# Reading a minibinder interface with the Killer protein

Our target was the Killer protein from Enterobacteriaceae: MIMNFRHKGLRDLFLLGKTSGVIPTQVKRLRHRLAVIDAACCLADIDMPGYRLHPLSGDRDGIWAISVSGNWRITFEFVNGDAYILDYEDYH

We began with this 90-residue minibinder: MISLEERIELLLDFIEEYQEIYKEVFEEIHGRAPDISEQEKKKVNTPAMLKFPRIEFEQYLAEVRETGDVEGAKERILKEAREAVRRELA

Structure prediction before any mutation:
């Protein structure tokens, strides 16, 4: 289950269905990815085609990322089927 | 038997209608759009648990599993969810 968010736009989209905090063309992709993360029992459940699920390293060790569109990523910590500190960021 | 893929599609369809119901009832009672509380907005990691209809969705899935009637289960559970939201927000 998704337990908390860092990104306000993702939080508002997931909890209230508000689209104003995210890029409009990405709304469908974001909703689907959030649903997959919420439903997942393990990381393998998030390893969907096109998601490019991968761990981050260095100062971001313990954080996972999936692709949304272009360089945009959802990042999260994942522990025993629960997802924490969901963020949405553009990799330069 | 409901696959992960079916569960996700059922969730996306259910949550869209639920969020519309929550918004309608909230506006009916409070005269404004729902928002995250100011205390929750100030937190670094906003809790996800308060407004997500986990109980209602699990009841919906259980009825779909038992009956195979997706639209009937959705209609019944969302009708009950509207009343529950009205009681919660009153």
């Amino acid at each position: 289950m998704i337990m908390n968010f860092r990104h306000k736009g993702l939080r508002d989209l997931f909890l209230l269905g508000k689209t104003s905090g995210v890029i409009p063309t990405q709304v469908k992709r974001l909703r689907h990815r959030l649903a997959v993360i919420d439903a997942a029992c393990c990381l393998a459940d998030i390893d969907m085609p096109g998601y490019r699920l991968h761990p981050l390293s260095g100062d971001r060790d313990g954080i996972w990322a999936i692709s949304v569109s272009g360089n945009w990523r959802i990042t999260f910590e994942f522990v025993n089927g629960d997802a924490y500190i969901l963020d949405y960021e553009d990799y330069h | 038997m409901i696959s992960l893929e079916e569960r996700i599609e059922l969730l996306l369809d259910f949550i869209e209608e639920y969020q519309e119901i929550y918004k309608e009832v909230f506006e009916e009672i409070h005269g404004r759009a729902p928002d995250i509380s100011e205390q929750e907005k100030k937190k670094v990691n906003t809790p996800a648990m308060l407004k997500f209809p986990r109980i209602e969705f699990e009841q919906y899935l259980a009825e779909v599993r038992e009956t195979g009637d997706v639209e009937g289960a959705k209609e019944r559970i969302l009708k009950e969810a509207r009343e529950a939201v009205r009681r919660e927000l009153a």

Let us first walk around the site. Binder helix 1 lay along a target helix bearing Arg31, His32, Ala35 and Val36, and reached a hydrophobic stretch of the target, Phe14, Leu15 and Leu16. Binder helices 2 and 3 also met that stretch, and helix 3 touched the target's amino terminus. Every structure and every effect on binding that follows was predicted by computer rather than measured.

## 1. p.Pro53Arg

We start in helix 3, where p.Pro53Arg gave a far better predicted binder. The proline had made no lasting contact, whereas arginine rested against target Phe14 and hydrogen-bonded to its backbone. The binder also shifted, bringing its Leu11 onto target Ala39 and its Ile15 onto target Phe14, which binder Phe52 left. The new contacts probably helped, and so might the removal of a proline from a helix. This variant became the template, the design on which further mutations were made.

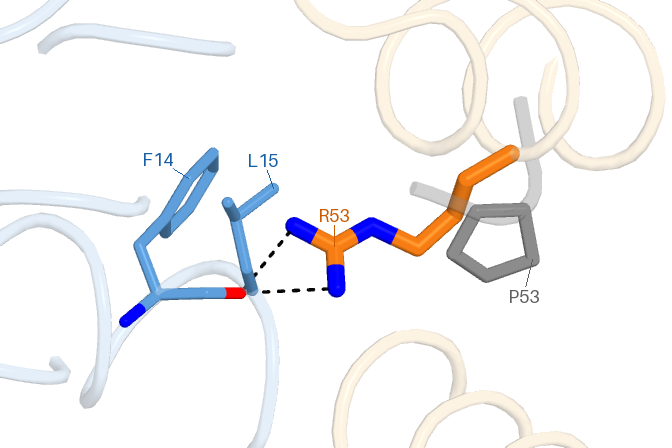
Here is p.Pro53Arg beside target Phe14 and Leu15, with the old side chain gray, the new one orange and target residues blue. In every panel, a dashed line is a polar contact in that particular model; some don't hold up in repeat predictions, and the text doesn't count them.

## 2. p.Leu12Tyr + p.Gln19Val

In helix 1, p.Leu12Tyr + p.Gln19Val was predicted to be very harmful. Tyrosine found target Phe14 and the Arg31 backbone but left His32. Valine, lacking an amide side chain, gave up glutamine's hydrogen bonds to the backbone of target Leu13 and Phe14, and only grazed Leu15 and Leu16. The binder moved as well, and either mutation could have been responsible.

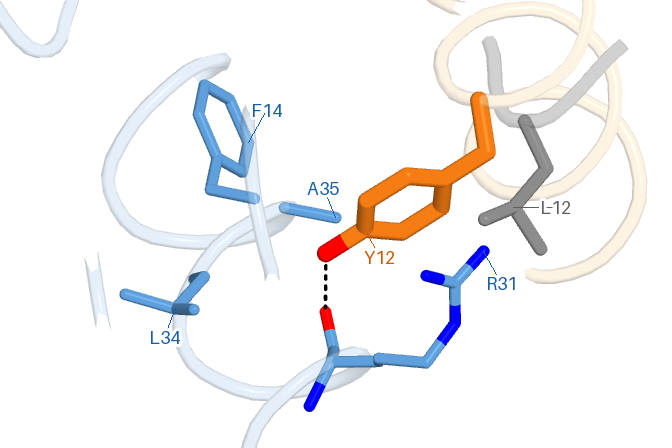
We see p.Leu12Tyr near target Phe14, Arg31, Leu34 and Ala35, with the old binder laid onto the new pose.

## 3. p.Leu4Val + p.Arg7Phe

Near the start of helix 1, p.Leu4Val + p.Arg7Phe made a much poorer predicted binder. Position 4 exchanged target Asp45 for Met48. Arg7 had brushed target Ala39 and Cys41, while phenylalanine found no regular partner. Binder Leu11 also came away from target Asp38 and Ala39, so some of the cost may have been indirect.

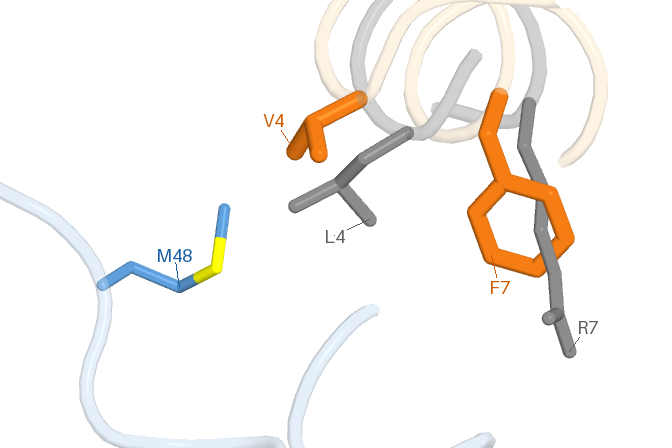
With the old binder laid onto the new pose, p.Leu4Val + p.Arg7Phe appears alongside target Met48.

## 4. p.Leu11Lys

The single helix 1 mutation p.Leu11Lys was predicted to be harmful. Lysine kept leucine's contacts with target Ala35, Asp38 and Ala39, and even added a salt bridge to Asp38. The contacts alone did not explain the result. Perhaps taking a charged group partly out of water, beside two alanines, cost more than the salt bridge returned.

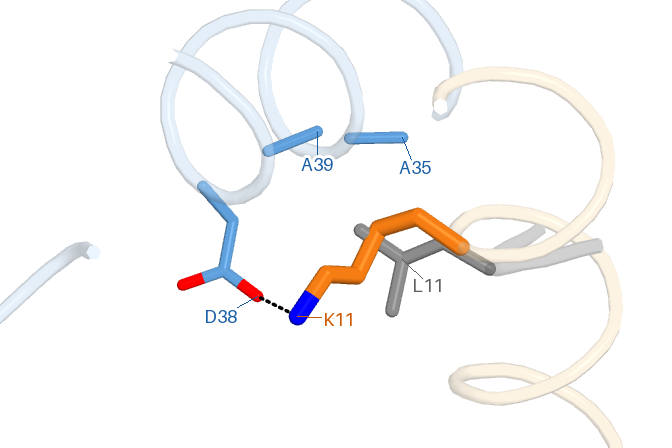
This view shows p.Leu11Lys with target Ala35, Asp38 and Ala39.

## 5. p.Tyr22Ala + p.Leu50Val

A far poorer predicted binder came from p.Tyr22Ala + p.Leu50Val. In the template, Tyr22 of helix 1 leaned on target Leu16, and Leu50 of helix 3 covered target Phe14 and Leu15. With both shortened, the binder could not be placed reliably. Lost hydrophobic packing was a plausible cause, though we cannot divide the blame.

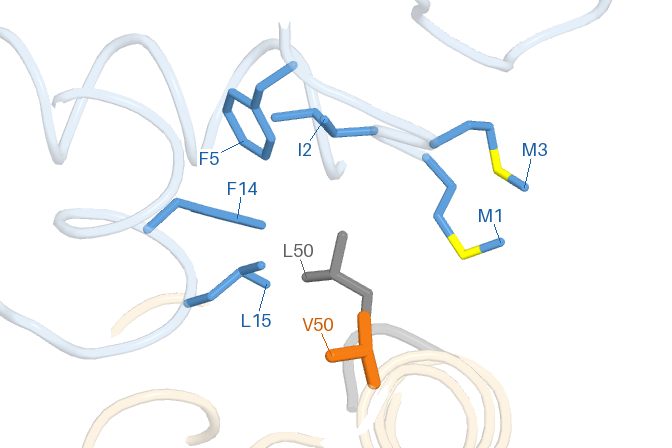
Around p.Leu50Val are target Met1, Ile2, Met3, Phe5, Phe14 and Leu15.

## 6. p.Ile36Asp + p.Leu50Asp

The pair p.Ile36Asp + p.Leu50Asp was predicted to be severely harmful. Ile36, in helix 2, had lain against target Arg11, Asp12, Leu15 and Leu16, while binder Leu50 met target Phe14 and Leu15. No trustworthy arrangement emerged for the variant. Carboxylates prefer water, and presumably suited this largely greasy surface poorly.

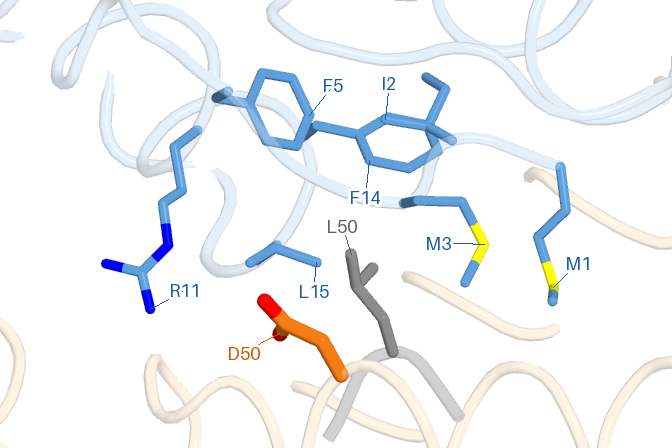
Here p.Leu50Asp is drawn with target residues including Met3, Phe5, Arg11, Phe14 and Leu15.

## 7. p.Leu4Phe + p.Leu11Lys

Back in helix 1, p.Leu4Phe + p.Leu11Lys yielded a much poorer predicted binder. Phenylalanine kept target Asp45 and added Val36, Ala39 and Met48, and lysine again paired with Asp38. But over in helix 3, Leu50 left target Phe14 and Leu15, and Arg53 lost its hydrogen bond. Since lysine alone had cost less, the bulky ring probably added to the damage.

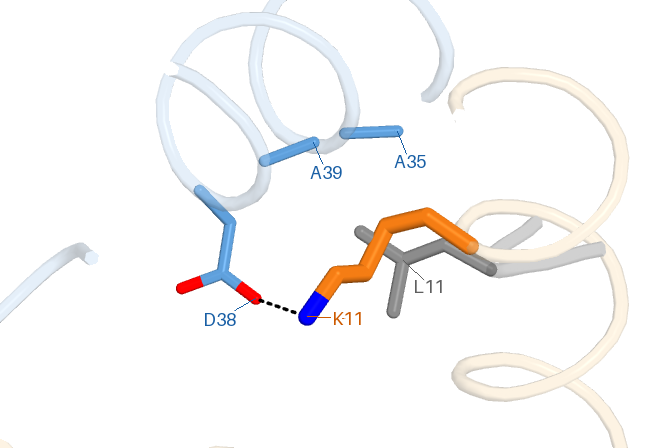
This variant's p.Leu11Lys is shown against target Ala35, Asp38 and Ala39.

## 8. p.Arg53Gln

Now we return to helix 3, where p.Arg53Gln was predicted to be strongly harmful. Glutamine only skimmed target Phe14 and Leu15, without arginine's hydrogen bond to the Phe14 backbone, and binder Leu11 lost target Ala39. Glutamine is comfortable in helices, so the earlier gain seemed to depend on arginine's reach and hydrogen bonding, beyond simply removing proline.

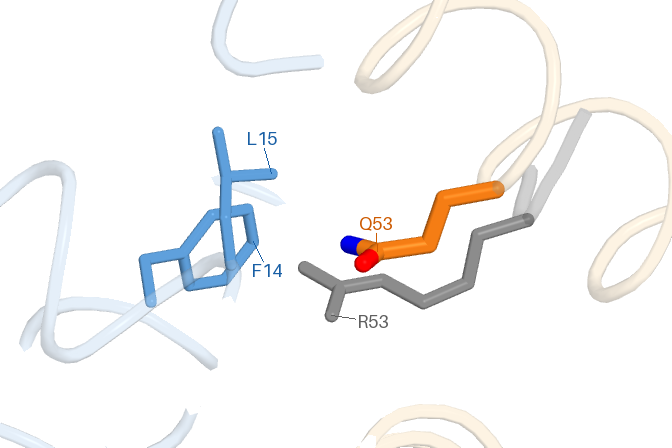
Target Phe14 and Leu15 accompany p.Arg53Gln in this view.

## 9. p.Thr46Leu + p.Met49Phe

Also in helix 3, p.Thr46Leu + p.Met49Phe produced a poorer predicted binder. Threonine had touched target Met3 and hydrogen-bonded to its backbone; leucine, whose side chain cannot form that bond, met target Leu15 instead. Position 49 contacted Leu15 both before and after. The missing polar link was a reasonable suspect, although neither mutation was tested alone.

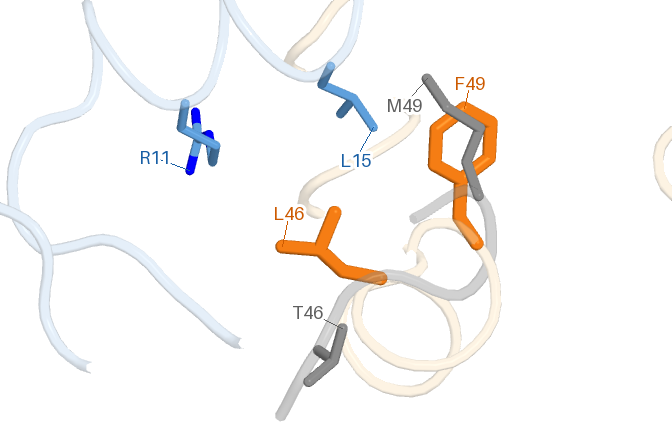
We see p.Thr46Leu + p.Met49Phe by target Arg11 and Leu15, with the old binder laid onto the new pose.

## 10. p.Arg7Gln + p.Leu12Val

Together, p.Arg7Gln + p.Leu12Val in helix 1 were predicted to be very harmful. Glutamine lost arginine's faint contact with target Ala39 and Cys41. Leu12 had spanned target Arg31, His32 and Ala35, but valine reached only Arg31. Binder Leu4 also left target Asp45, and Leu11 left target Asp38. Valine, shorter and less suited to helices, may have loosened this whole face.

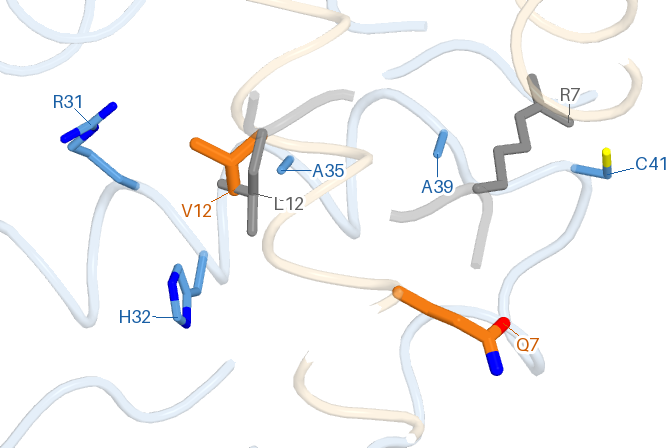
Here p.Arg7Gln + p.Leu12Val appears with target Arg31, His32, Ala35, Ala39 and Cys41.

## 11. p.Gln19Phe + p.Arg53Phe

With p.Gln19Phe + p.Arg53Phe, in helices 1 and 3, we got a far poorer predicted binder. Both template residues had hydrogen-bonded to the backbone of target Phe14, and Gln19 also to that of Leu13. Phe19 retained only target Leu15, and Phe53 had no stable contact. This hydrophobic stretch apparently needed polar partners for its backbone, a role phenyl rings could not fill.

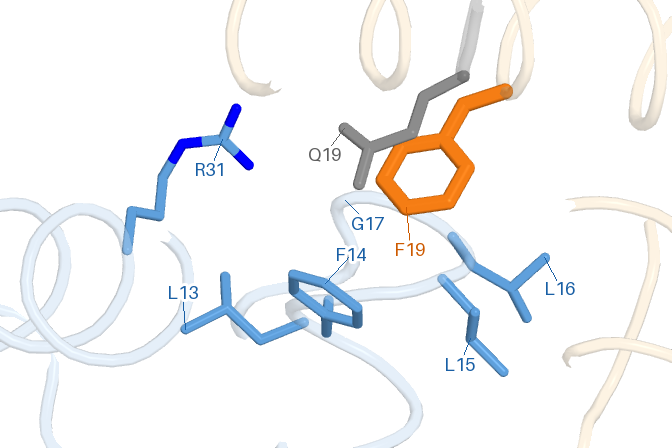
The mutation p.Gln19Phe is shown with target Leu13 through Gly17 and Arg31.

## 12. p.Val44Ala

Early in helix 3, p.Val44Ala was predicted to be highly harmful. Val44 had hydrogen-bonded through its backbone to target Asn4, and the variant had no dependable placement. Alanine has the same backbone, so that contact did not explain the outcome. The valine side chain may have supported the binder's own fold.

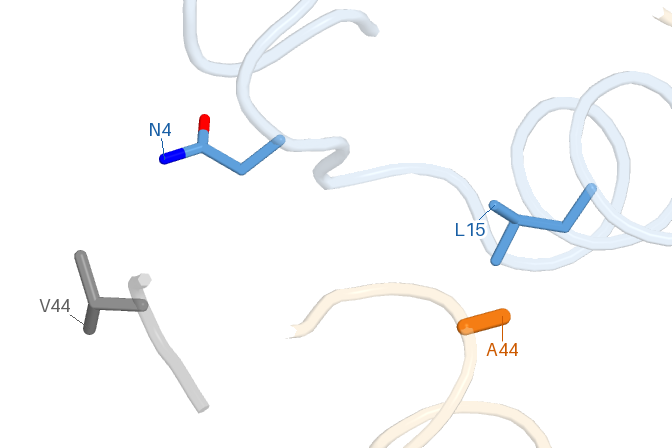
Laid onto the template's pose, p.Val44Ala appears with target Asn4 and Leu15.

## 13. p.Leu11Phe

In helix 1, p.Leu11Phe gave a poorer predicted binder. The ring kept target Ala35 but lost Asp38 and Ala39. Further along, binder Ile15 left target Phe14, and Gln19 lost its bond to the target's Leu13 backbone. Taken with the lysine result, this suggested that position 11 suited a nonpolar side chain of moderate size.

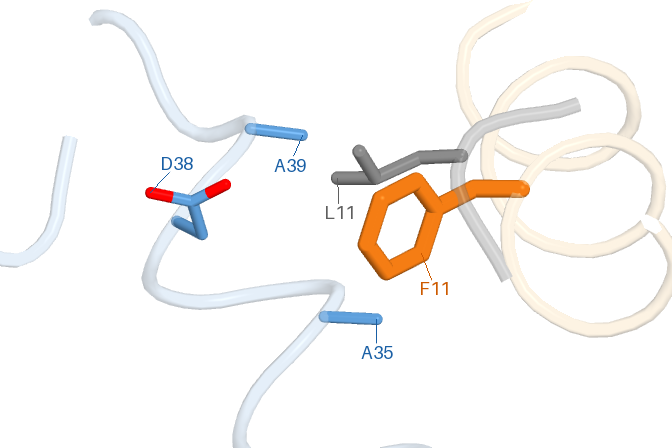
Here we have p.Leu11Phe beside target Ala35, Asp38 and Ala39.

## 14. p.Thr46Glu + p.Glu56Phe

The helix 3 pair p.Thr46Glu + p.Glu56Phe was predicted to be helpful. Position 46 traded its contacts with target Met3 for a hydrogen bond to the Phe5 backbone and packing against Arg11, whose positive charge may have welcomed glutamate. Position 56 had no persistent target contact in either form. That made Glu46 the easier explanation, but an indirect contribution from Phe56 remained possible. Both mutations entered the template.

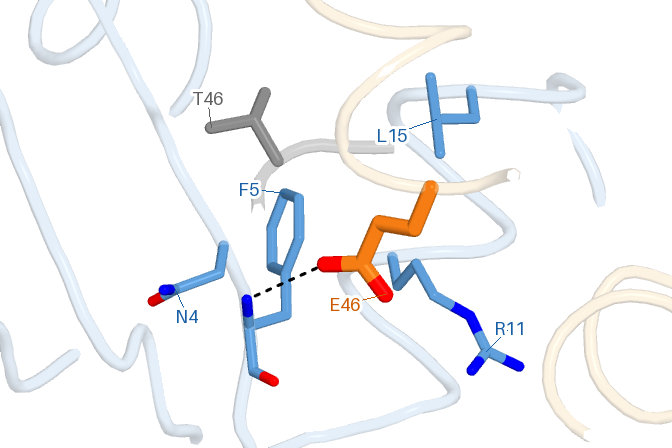
We see p.Thr46Glu among target Asn4, Phe5, Arg11 and Leu15, with the old binder laid onto the new pose.

## 15. p.Lys23Tyr + p.Glu40Tyr

On this updated template, p.Lys23Tyr + p.Glu40Tyr made a much poorer predicted binder. Lys23 in helix 1 had hydrogen-bonded to the backbone of target Leu16, and Glu40 in helix 2 had lightly touched target Lys8 and Arg11. The variant's position was too uncertain to read new contacts. Losing that bond, losing a complementary charge or adding bulk could each have mattered.

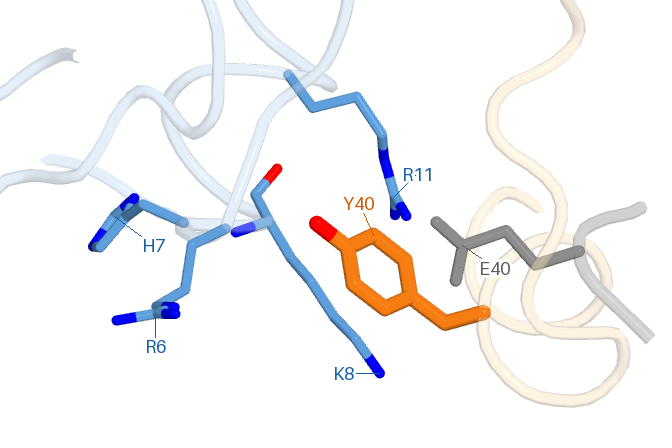
Laid onto the template's pose, p.Glu40Tyr is shown with target Arg6, His7, Lys8 and Arg11.

## 16. p.Leu11Lys + p.Glu66Arg

The combination p.Leu11Lys + p.Glu66Arg was predicted to be harmful. Position 66, in helix 3, had no settled target contact before or after. Lysine again preserved the packing on target Ala35, Asp38 and Ala39 and formed a salt bridge to Asp38, but binder Arg54 lost its own bridge to that aspartate. The two may have competed for one partner.

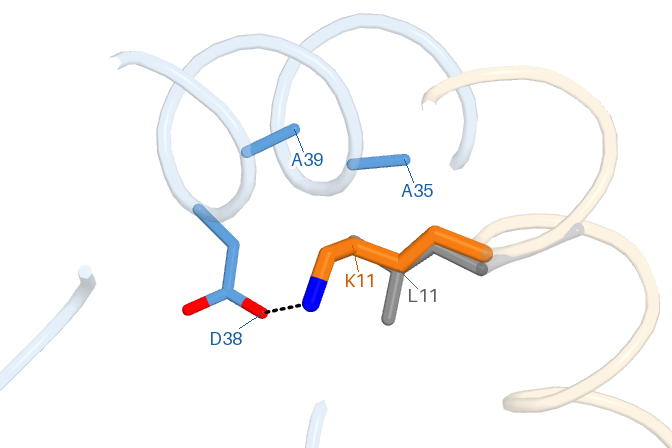
Target Ala35, Asp38 and Ala39 are drawn around this variant's p.Leu11Lys.

## What this target wants from a binder

The best design was variant 14, carrying p.Thr46Glu + p.Pro53Arg + p.Glu56Phe. It was a far better predicted binder than the start, with a confidently modelled interface.

Its sequence was: MISLEERIELLLDFIEEYQEIYKEVFEEIHGRAPDISEQEKKKVNEPAMLKFRRIFFEQYLAEVRETGDVEGAKERILKEAREAVRRELA

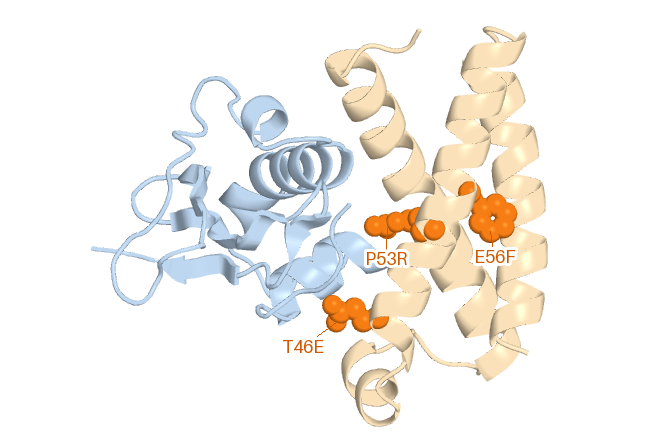
The whole final complex shows the target in pale blue, the binder in pale orange and side chains changed from the start as orange spheres.

So what should we take home? Around target Phe14, Leu15 and Leu16, the predictions favored hydrophobic cover combined with hydrogen bonds to the backbone. Binder Ile15, Tyr22, Ile36, Met49 and Leu50 supplied the cover, while Gln19, Lys23 and Arg53 supplied the bonds, with the clearest evidence for arginine at 53.

Along the target helix from Arg31 to Ala39, they favored medium-sized aliphatic side chains, notably binder Leu11 and Leu12, with Arg54 serving target Asp38. Near the target's amino terminus, they favored keeping binder Val44 and introducing Glu46, which was tested only alongside Phe56.

They disfavored lysine or phenylalanine at binder position 11, and variants that shortened or charged the hydrophobic cover or replaced the backbone-binding side chains with nonpolar ones. Be wary, too, of an added salt bridge or a larger ring: in these models, a local gain often came with lost contacts elsewhere.